# Antibody Fv against a bacterial peptidase: a review of substitutions

The target is a bacterial peptidase; the sequence shown may be one domain of it. The binder is an antibody Fv, with heavy-chain residues marked H: and light-chain residues marked L:, each numbered sequentially along its chain.

Target sequence: MKSFRHKRLERFFATGNKRGIQAKHADRLRLILGRLNAAATPRDLGLPGLDLHELQGTRKGTWAVKVSGNWRIAFSFADKEAEHVDYEDYH

Starting binder sequence: VH: EVQLVQSGAEVKKPGESLRISCKGSGYTFTKNWIEWVRQMPGKGLEWMGDIYPGSSWKTYSPSFQGHVTISADKSISTAYLQWSSLKASDTAMYYCARGDRESSFYILYWGQGTLVTVSS VL: DIVMTQTPLSLPVTPGEPASISCKSSQSLFVPLMNQSTLTWYLQKPGQSPQLLIYWASNRLSGVPDRFSGSGSGTDFTLKISRVEAEDVGVYYCQNDRRSPPTFGQGTKLEIK

Everything below, structures and outcomes alike, is computed, and nothing has been measured in the laboratory.

## Step 1: L:Val31 to Lys

L:Val31 sits in the first light-chain loop, where it only grazes target residues Arg35 and Leu47. The substitution swaps a small hydrophobic side chain for a long, positively charged one.

Predicted binding after L:Val31 to Lys is far worse than that of the parent sequence, which stays as it is. The model no longer settles on a trustworthy arrangement, so no new contacts can be read. A likely reason is charge: lysine arrives beside Arg35, which is also positive.

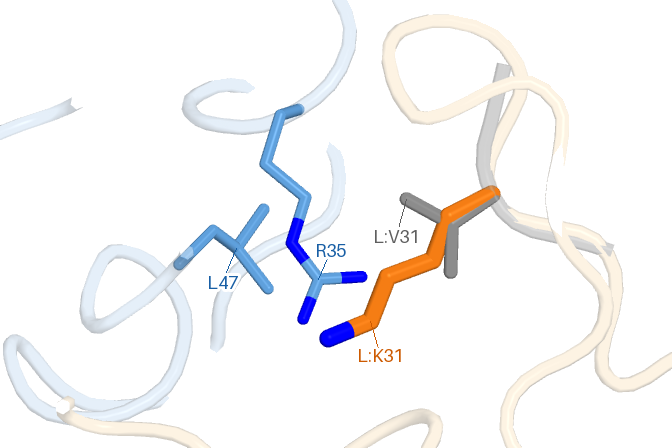
Close-up of L:Val31 to Lys laid onto the earlier pose, old side chain gray, new one orange, with target residues Arg35 and Leu47 in blue. Here and below, any dashes link polar atoms that lie close in one sampled model; the text follows the consensus of the predictions, so the two can differ.

## Step 2: H:Glu35 to Trp with H:Trp57 to Asn

H:Glu35, in the first heavy-chain loop, forms a salt bridge with target Arg43. H:Trp57, in the second, lies against Thr41, Pro42, Trp63 and Phe77. One substitution removes a negative charge, and the other replaces a broad aromatic ring with a small polar group.

In summary, the pair is a large predicted setback, and the parent sequence is kept. The complex cannot be placed reliably. Losing the charge opposite Arg43 and losing the aromatic surface could each contribute, but the pair does not show which matters more.

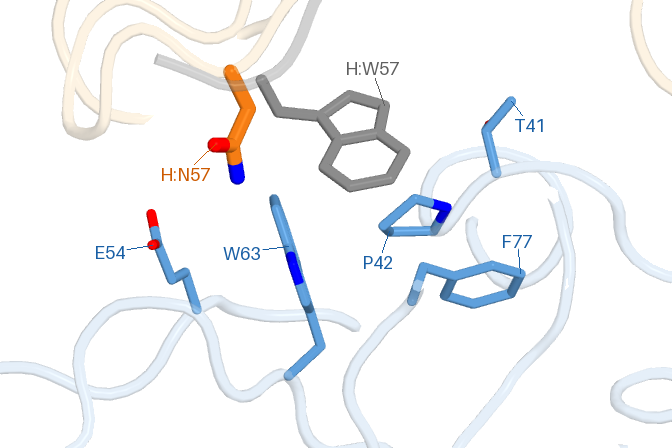
Close-up of H:Trp57 to Asn laid onto the earlier pose, with target residues Thr41, Pro42, Glu54, Trp63 and Phe77.

## Step 3: H:Ser55 to His with H:Glu102 to Phe

H:Ser55, in the second heavy-chain loop, hydrogen-bonds to target Glu54. H:Glu102, in the third, rests on Pro48. Both substitutions bring in larger, ring-bearing side chains.

The predicted affinity shows a steep decline from the parent sequence, which again carries forward unchanged. No dependable pose emerges, so the fate of either contact is unknown. Added bulk may be hard to fit at one site or both, though the pair leaves the two effects entangled.

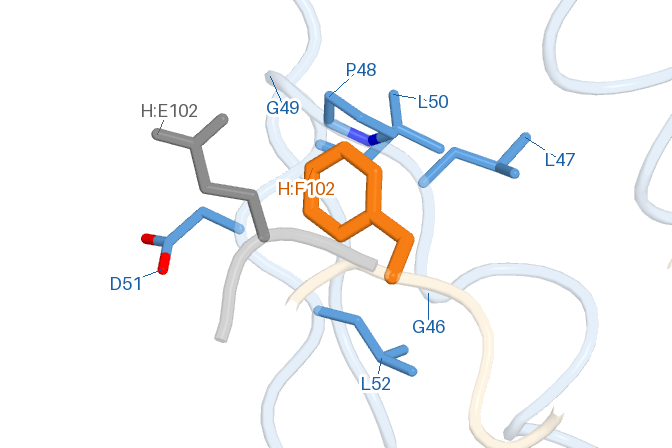
Close-up of H:Glu102 to Phe laid onto the earlier pose, with target residues Gly46, Leu47, Pro48, Gly49, Leu50, Asp51 and Leu52.

## Step 4: H:Ser55 to Ala

Here H:Ser55 changes alone. Alanine is close to serine in size but lacks the hydroxyl, so it tests the polar contact with target Glu54 with little change in bulk.

Binding is predicted to be far worse than that of the parent sequence, and the substitution is dropped. The interface is not modelled with any confidence. Since alanine's side chain cannot hydrogen-bond, the loss of the link to Glu54 is the probable cause.

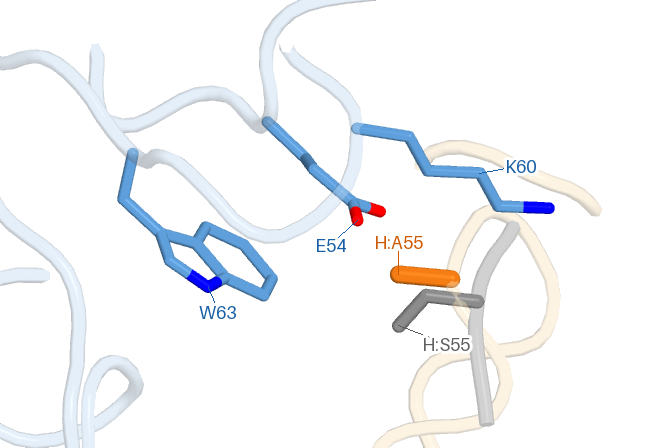
Close-up of H:Ser55 to Ala laid onto the earlier pose, with target residues Glu54, Lys60 and Trp63.

## Step 5: H:Ser55 to Ala with L:Leu33 to Ile

The same serine substitution returns, now joined by one in the first light-chain loop. L:Leu33 packs against a hydrophobic patch of the target: Leu31, Ile32, Leu47 and Leu50. Isoleucine is equally greasy but differently branched.

In summary, this is another large predicted setback, and the parent sequence remains. The model again gives no pose worth reading. H:Ser55 to Ala alone already fares far worse, so the result says little about isoleucine at L:33.

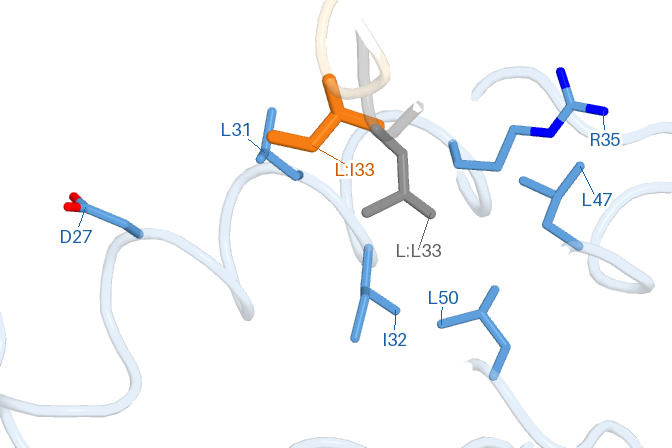
Close-up of L:Leu33 to Ile laid onto the earlier pose, with target residues Asp27, Leu31, Ile32, Arg35, Leu47 and Leu50.

## Step 6: H:Trp33 to Gln with H:Trp57 to Thr

Two heavy-chain tryptophans change together. H:Trp33 packs on target Pro42, Arg43 and Trp63, while H:Trp57 covers Thr41, Pro42, Trp63 and Phe77. Both replacements are smaller and polar.

The predicted affinity falls far below that of the parent sequence, which is retained. The new side chains cannot be placed with confidence. The likely loss is aromatic surface over Pro42 and Trp63, which both tryptophans touch, but their separate shares stay unknown.

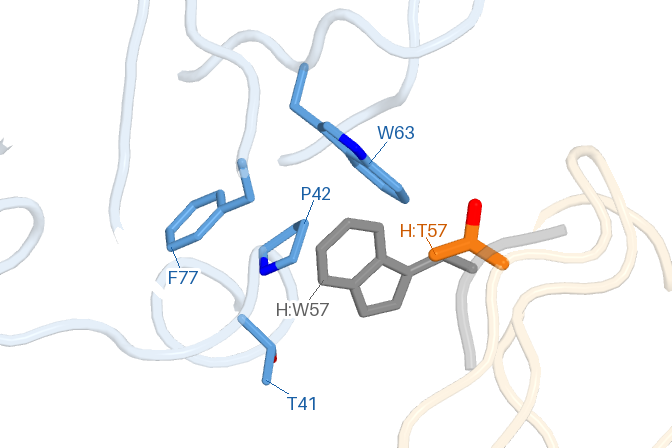
Close-up of H:Trp57 to Thr laid onto the earlier pose, with target residues Thr41, Pro42, Trp63 and Phe77.

## Step 7: H:Glu35 to Gln

H:Glu35 is changed alone this time. Glutamine nearly matches glutamate in size and stays polar, but it carries no charge to pair with target Arg43.

Predicted binding is much worse than that of the parent sequence, so glutamate stays. No reliable pose is found. With size almost constant, the missing negative charge is the natural suspect, which also fits the failure of the pair that placed tryptophan here.

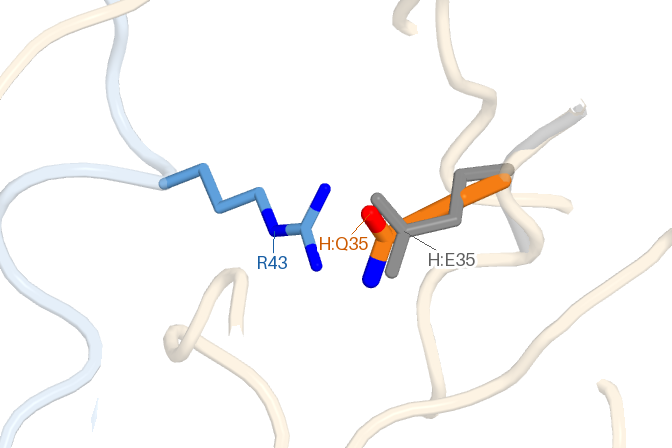
Close-up of H:Glu35 to Gln laid onto the earlier pose, with target residue Arg43.

## Step 8: H:Ser55 to Met

Methionine at H:55 replaces a small hydroxyl-bearing side chain with a long, flexible, hydrophobic one, at the position that hydrogen-bonds to target Glu54.

In summary, the substitution is a large setback by prediction, and the parent sequence does not change. The modelled complex is too uncertain to yield contacts. Like alanine, methionine offers Glu54 no side-chain hydrogen bond, and it adds bulk as well.

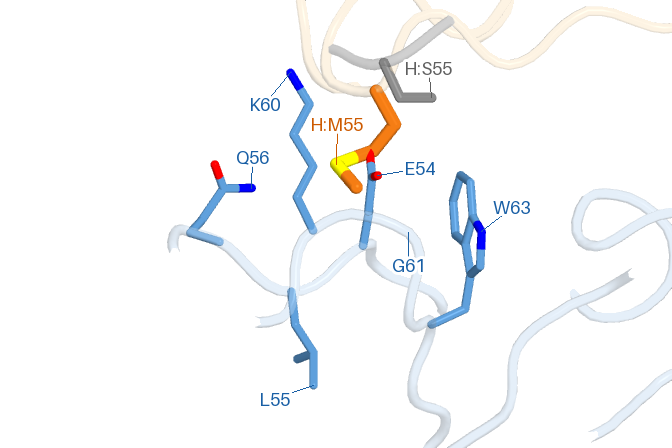
Close-up of H:Ser55 to Met laid onto the earlier pose, with target residues Glu54, Leu55, Gln56, Lys60, Gly61 and Trp63.

## Step 9: H:Phe105 to Met

H:Phe105, in the third heavy-chain loop, lies against target Arg35, Arg43, Asp44 and Leu47. Methionine keeps the hydrophobic character but trades a rigid ring for a flexible chain.

The predicted affinity improves on the parent sequence, and H:Met105 becomes part of it. Methionine keeps Asp44 and Leu47 but gives up the two arginines. Elsewhere, L:Arg99 gains packing on Ala40, while L:Met34 loses its contact with Pro48. A flexible side chain may suit Leu47 better, but the contacts alone do not explain the gain.

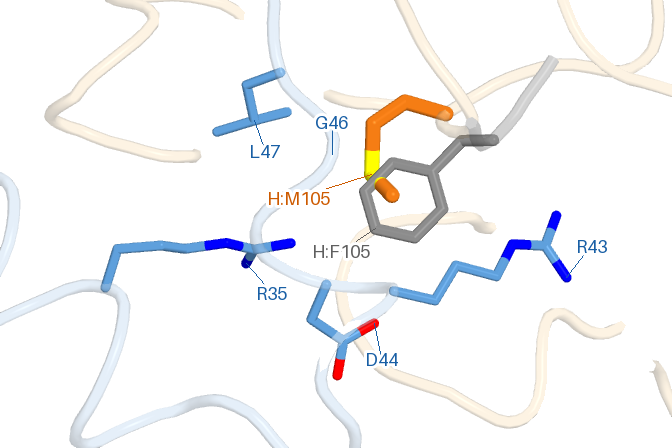
Close-up of H:Phe105 to Met, with target residues Arg35, Arg43, Asp44, Gly46 and Leu47.

## Step 10: H:Trp33 to Tyr

H:Trp33 packs on target Pro42, Arg43 and Trp63. Tyrosine is still aromatic, but it is smaller and carries a hydroxyl.

Binding is predicted to be far worse than that of the parent sequence, so tryptophan stays. The pose becomes unreliable. Being aromatic is apparently not enough here; tryptophan's larger surface is probably what counts.

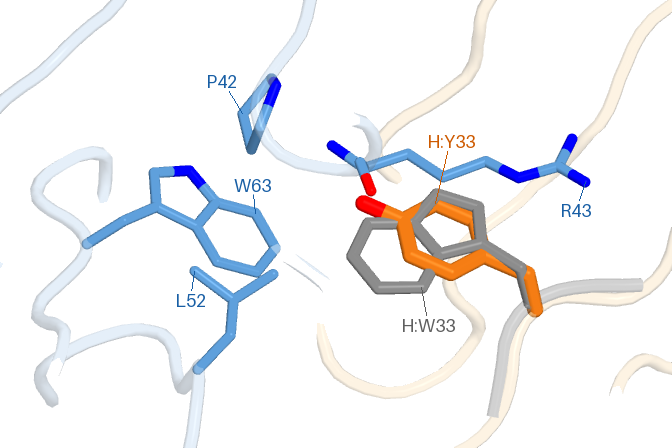
Close-up of H:Trp33 to Tyr laid onto the earlier pose, with target residues Pro42, Arg43, Leu52 and Trp63.

## Step 11: H:Ser103 to Arg with L:Asp97 to Leu

H:Ser103, in the third heavy-chain loop, packs on target Pro48. L:Asp97, in the third light-chain loop, forms a salt bridge with Arg43 in the current parent. The first substitution adds a positive charge, and the second replaces a negative one with a hydrophobic side chain.

In summary, the pair is a predicted improvement, and both substitutions join the parent sequence. Yet the new residues touch little: H:Arg103 skims Pro48 and L:Leu97 skims Arg35. L:Met34 regains Pro48, while neighboring H:Ser104 loses contacts with Arg43 and a backbone bond to Gly46. The contacts do not account for the gain, and neither substitution can claim it alone.

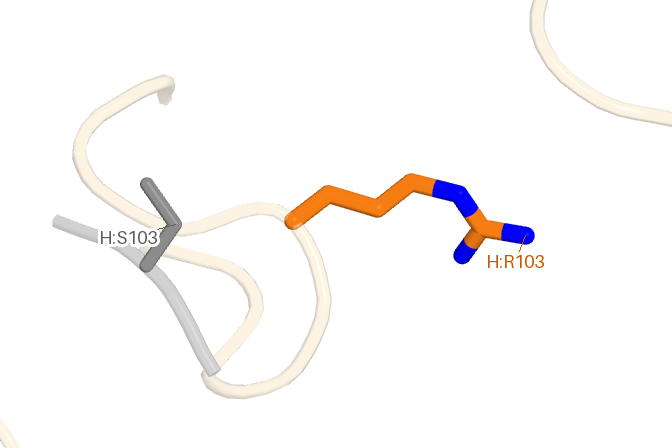
Close-up of H:Ser103 to Arg, the old binder laid onto the new pose, with no target residue near enough to be drawn.

## Step 12: H:Gly54 to Asp with H:Met105 to Gly

H:Gly54, in the second heavy-chain loop, just brushes target Glu54 and Lys60. H:Met105 now packs on Leu47. One substitution adds a negative charge, and the other strips away a side chain.

The predicted affinity declines sharply from the parent sequence, which is left alone. No firm pose results. Glycine at H:105 has no side chain to cover Leu47, and aspartate may be repelled by Glu54; the pair cannot separate these effects.

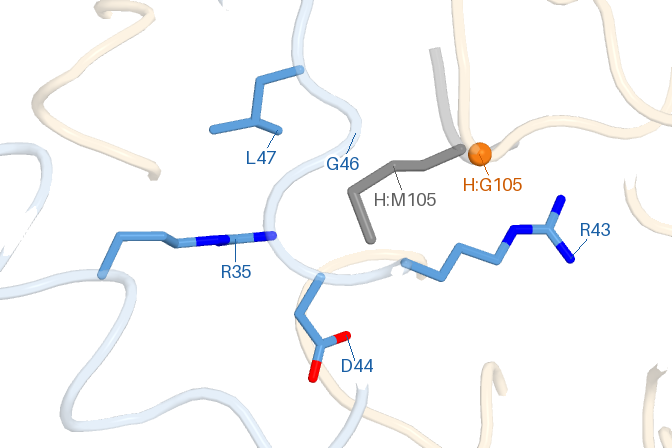
Close-up of H:Met105 to Gly, with target residues Arg35, Arg43, Asp44, Gly46 and Leu47.

## Step 13: H:Gly54 to Glu

H:Gly54 changes alone, to a longer acidic residue, still beside target Glu54 and Lys60.

Predicted binding is far worse than that of the parent sequence, and glycine is kept. The new glutamate reaches only the edge of Gln56, and H:Met105 loses its packing on Leu47. Any attraction to Lys60 evidently does not compensate; repulsion from Glu54 is a plausible reason.

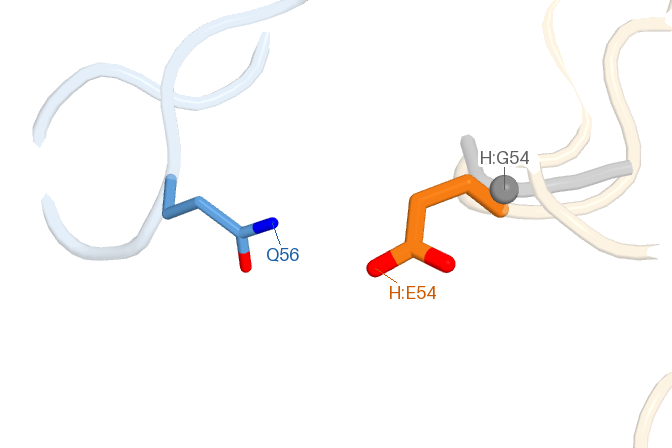
Close-up of H:Gly54 to Glu, with target residue Gln56.

## Step 14: L:Thr38 to Ala

L:Thr38 belongs to the first light-chain loop but has no steady contact with the target. Alanine removes its hydroxyl and some bulk.

In summary, this is a large predicted setback, and threonine remains. Alanine also makes no steady target contact, but L:Val31 loses its packing on Arg35 and L:Arg99 its packing on Ala40. Threonine may help support the binder's own loops, though the contacts do not prove it.

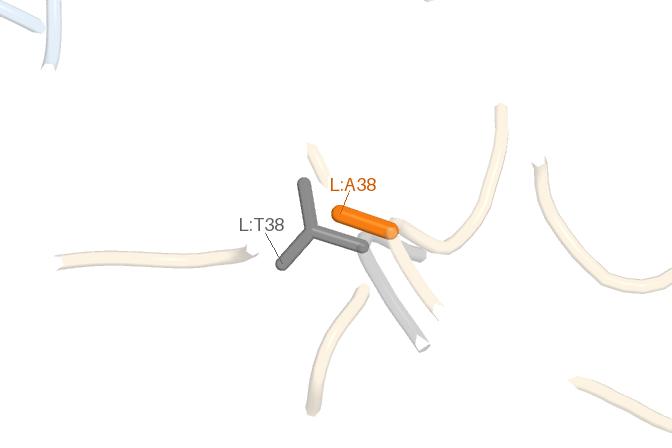
Close-up of L:Thr38 to Ala, with no target residue near enough to be drawn.

## Step 15: H:Ser104 to Tyr

H:Ser104, in the third heavy-chain loop, uses its side chain to hydrogen-bond to the backbone of target Gly46. Tyrosine keeps a hydroxyl but places it on a large aromatic ring.

The predicted affinity drops far below that of the parent sequence, so serine stays. The complex loses any dependable pose. Tyrosine's size is the likeliest problem, since a hydroxyl is still present.

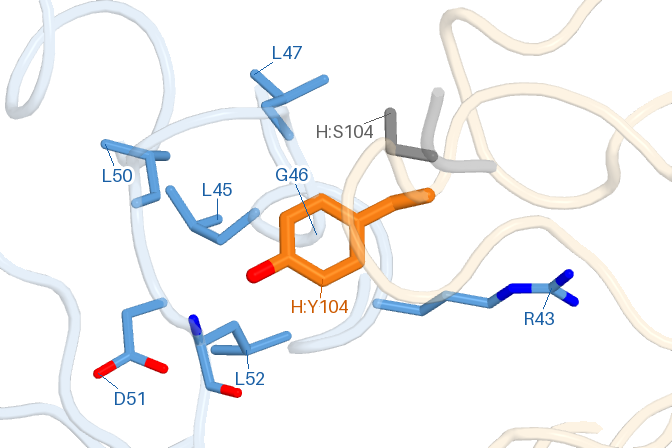
Close-up of H:Ser104 to Tyr laid onto the earlier pose, with target residues Arg43, Leu45, Gly46, Leu47, Leu50, Asp51 and Leu52.

## The best sequence

The overall best is the parent sequence left after Step 15. It differs from the start by H:Phe105 to Met, H:Ser103 to Arg and L:Asp97 to Leu, and its predicted binding is far better than the start's, with a confidently modelled interface.

Best binder sequence: VH: EVQLVQSGAEVKKPGESLRISCKGSGYTFTKNWIEWVRQMPGKGLEWMGDIYPGSSWKTYSPSFQGHVTISADKSISTAYLQWSSLKASDTAMYYCARGDRERSMYILYWGQGTLVTVSS VL: DIVMTQTPLSLPVTPGEPASISCKSSQSLFVPLMNQSTLTWYLQKPGQSPQLLIYWASNRLSGVPDRFSGSGSGTDFTLKISRVEAEDVGVYYCQNLRRSPPTFGQGTKLEIK

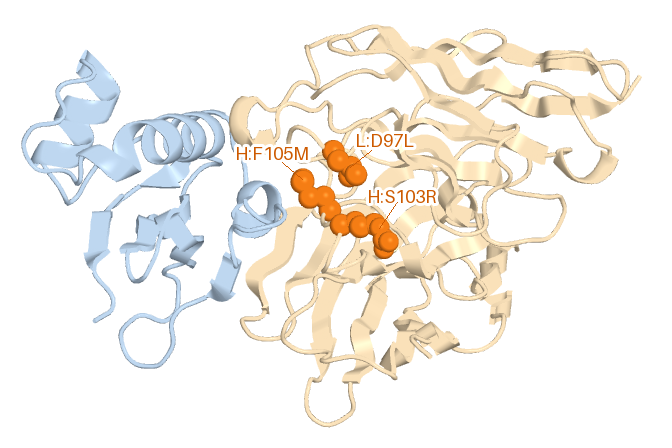
The whole final complex, target in pale blue and binder in pale orange, with the side chains that differ from the start shown as orange spheres.

## What this target wants from a binder

The predictions favor negative charge facing target Arg43. H:Glu35 supplies it, and even glutamine fares far worse there; H:Asp50 makes a second salt bridge but is never varied. The salt bridge from L:Asp97 appears dispensable, at least when H:Arg103 arrives with it.

Around Pro42 and Trp63, they favor large aromatic surface. Tryptophan at H:33 outranks tyrosine on its own. H:Trp57 looks equally useful, but its replacements were tried only alongside other substitutions.

Near Glu54, a small side chain that can hydrogen-bond is favored at H:55, where serine outranks alanine and methionine. At neighboring H:54, glycine is the safer choice, and glutamate is best avoided. At H:104, facing Gly46, small serine is favored over bulky tyrosine.

Against Leu47, flexible methionine at H:105 is favored over phenylalanine; glycine there remains doubtful, having been tested only in a pair. On the light chain, L:Leu33 and L:Met34 cover the hydrophobic patch from Leu31 to Pro48, with no clean test of either. Lysine at L:31, near Arg35, is best avoided, and L:Thr38 is worth keeping although it does not touch the target.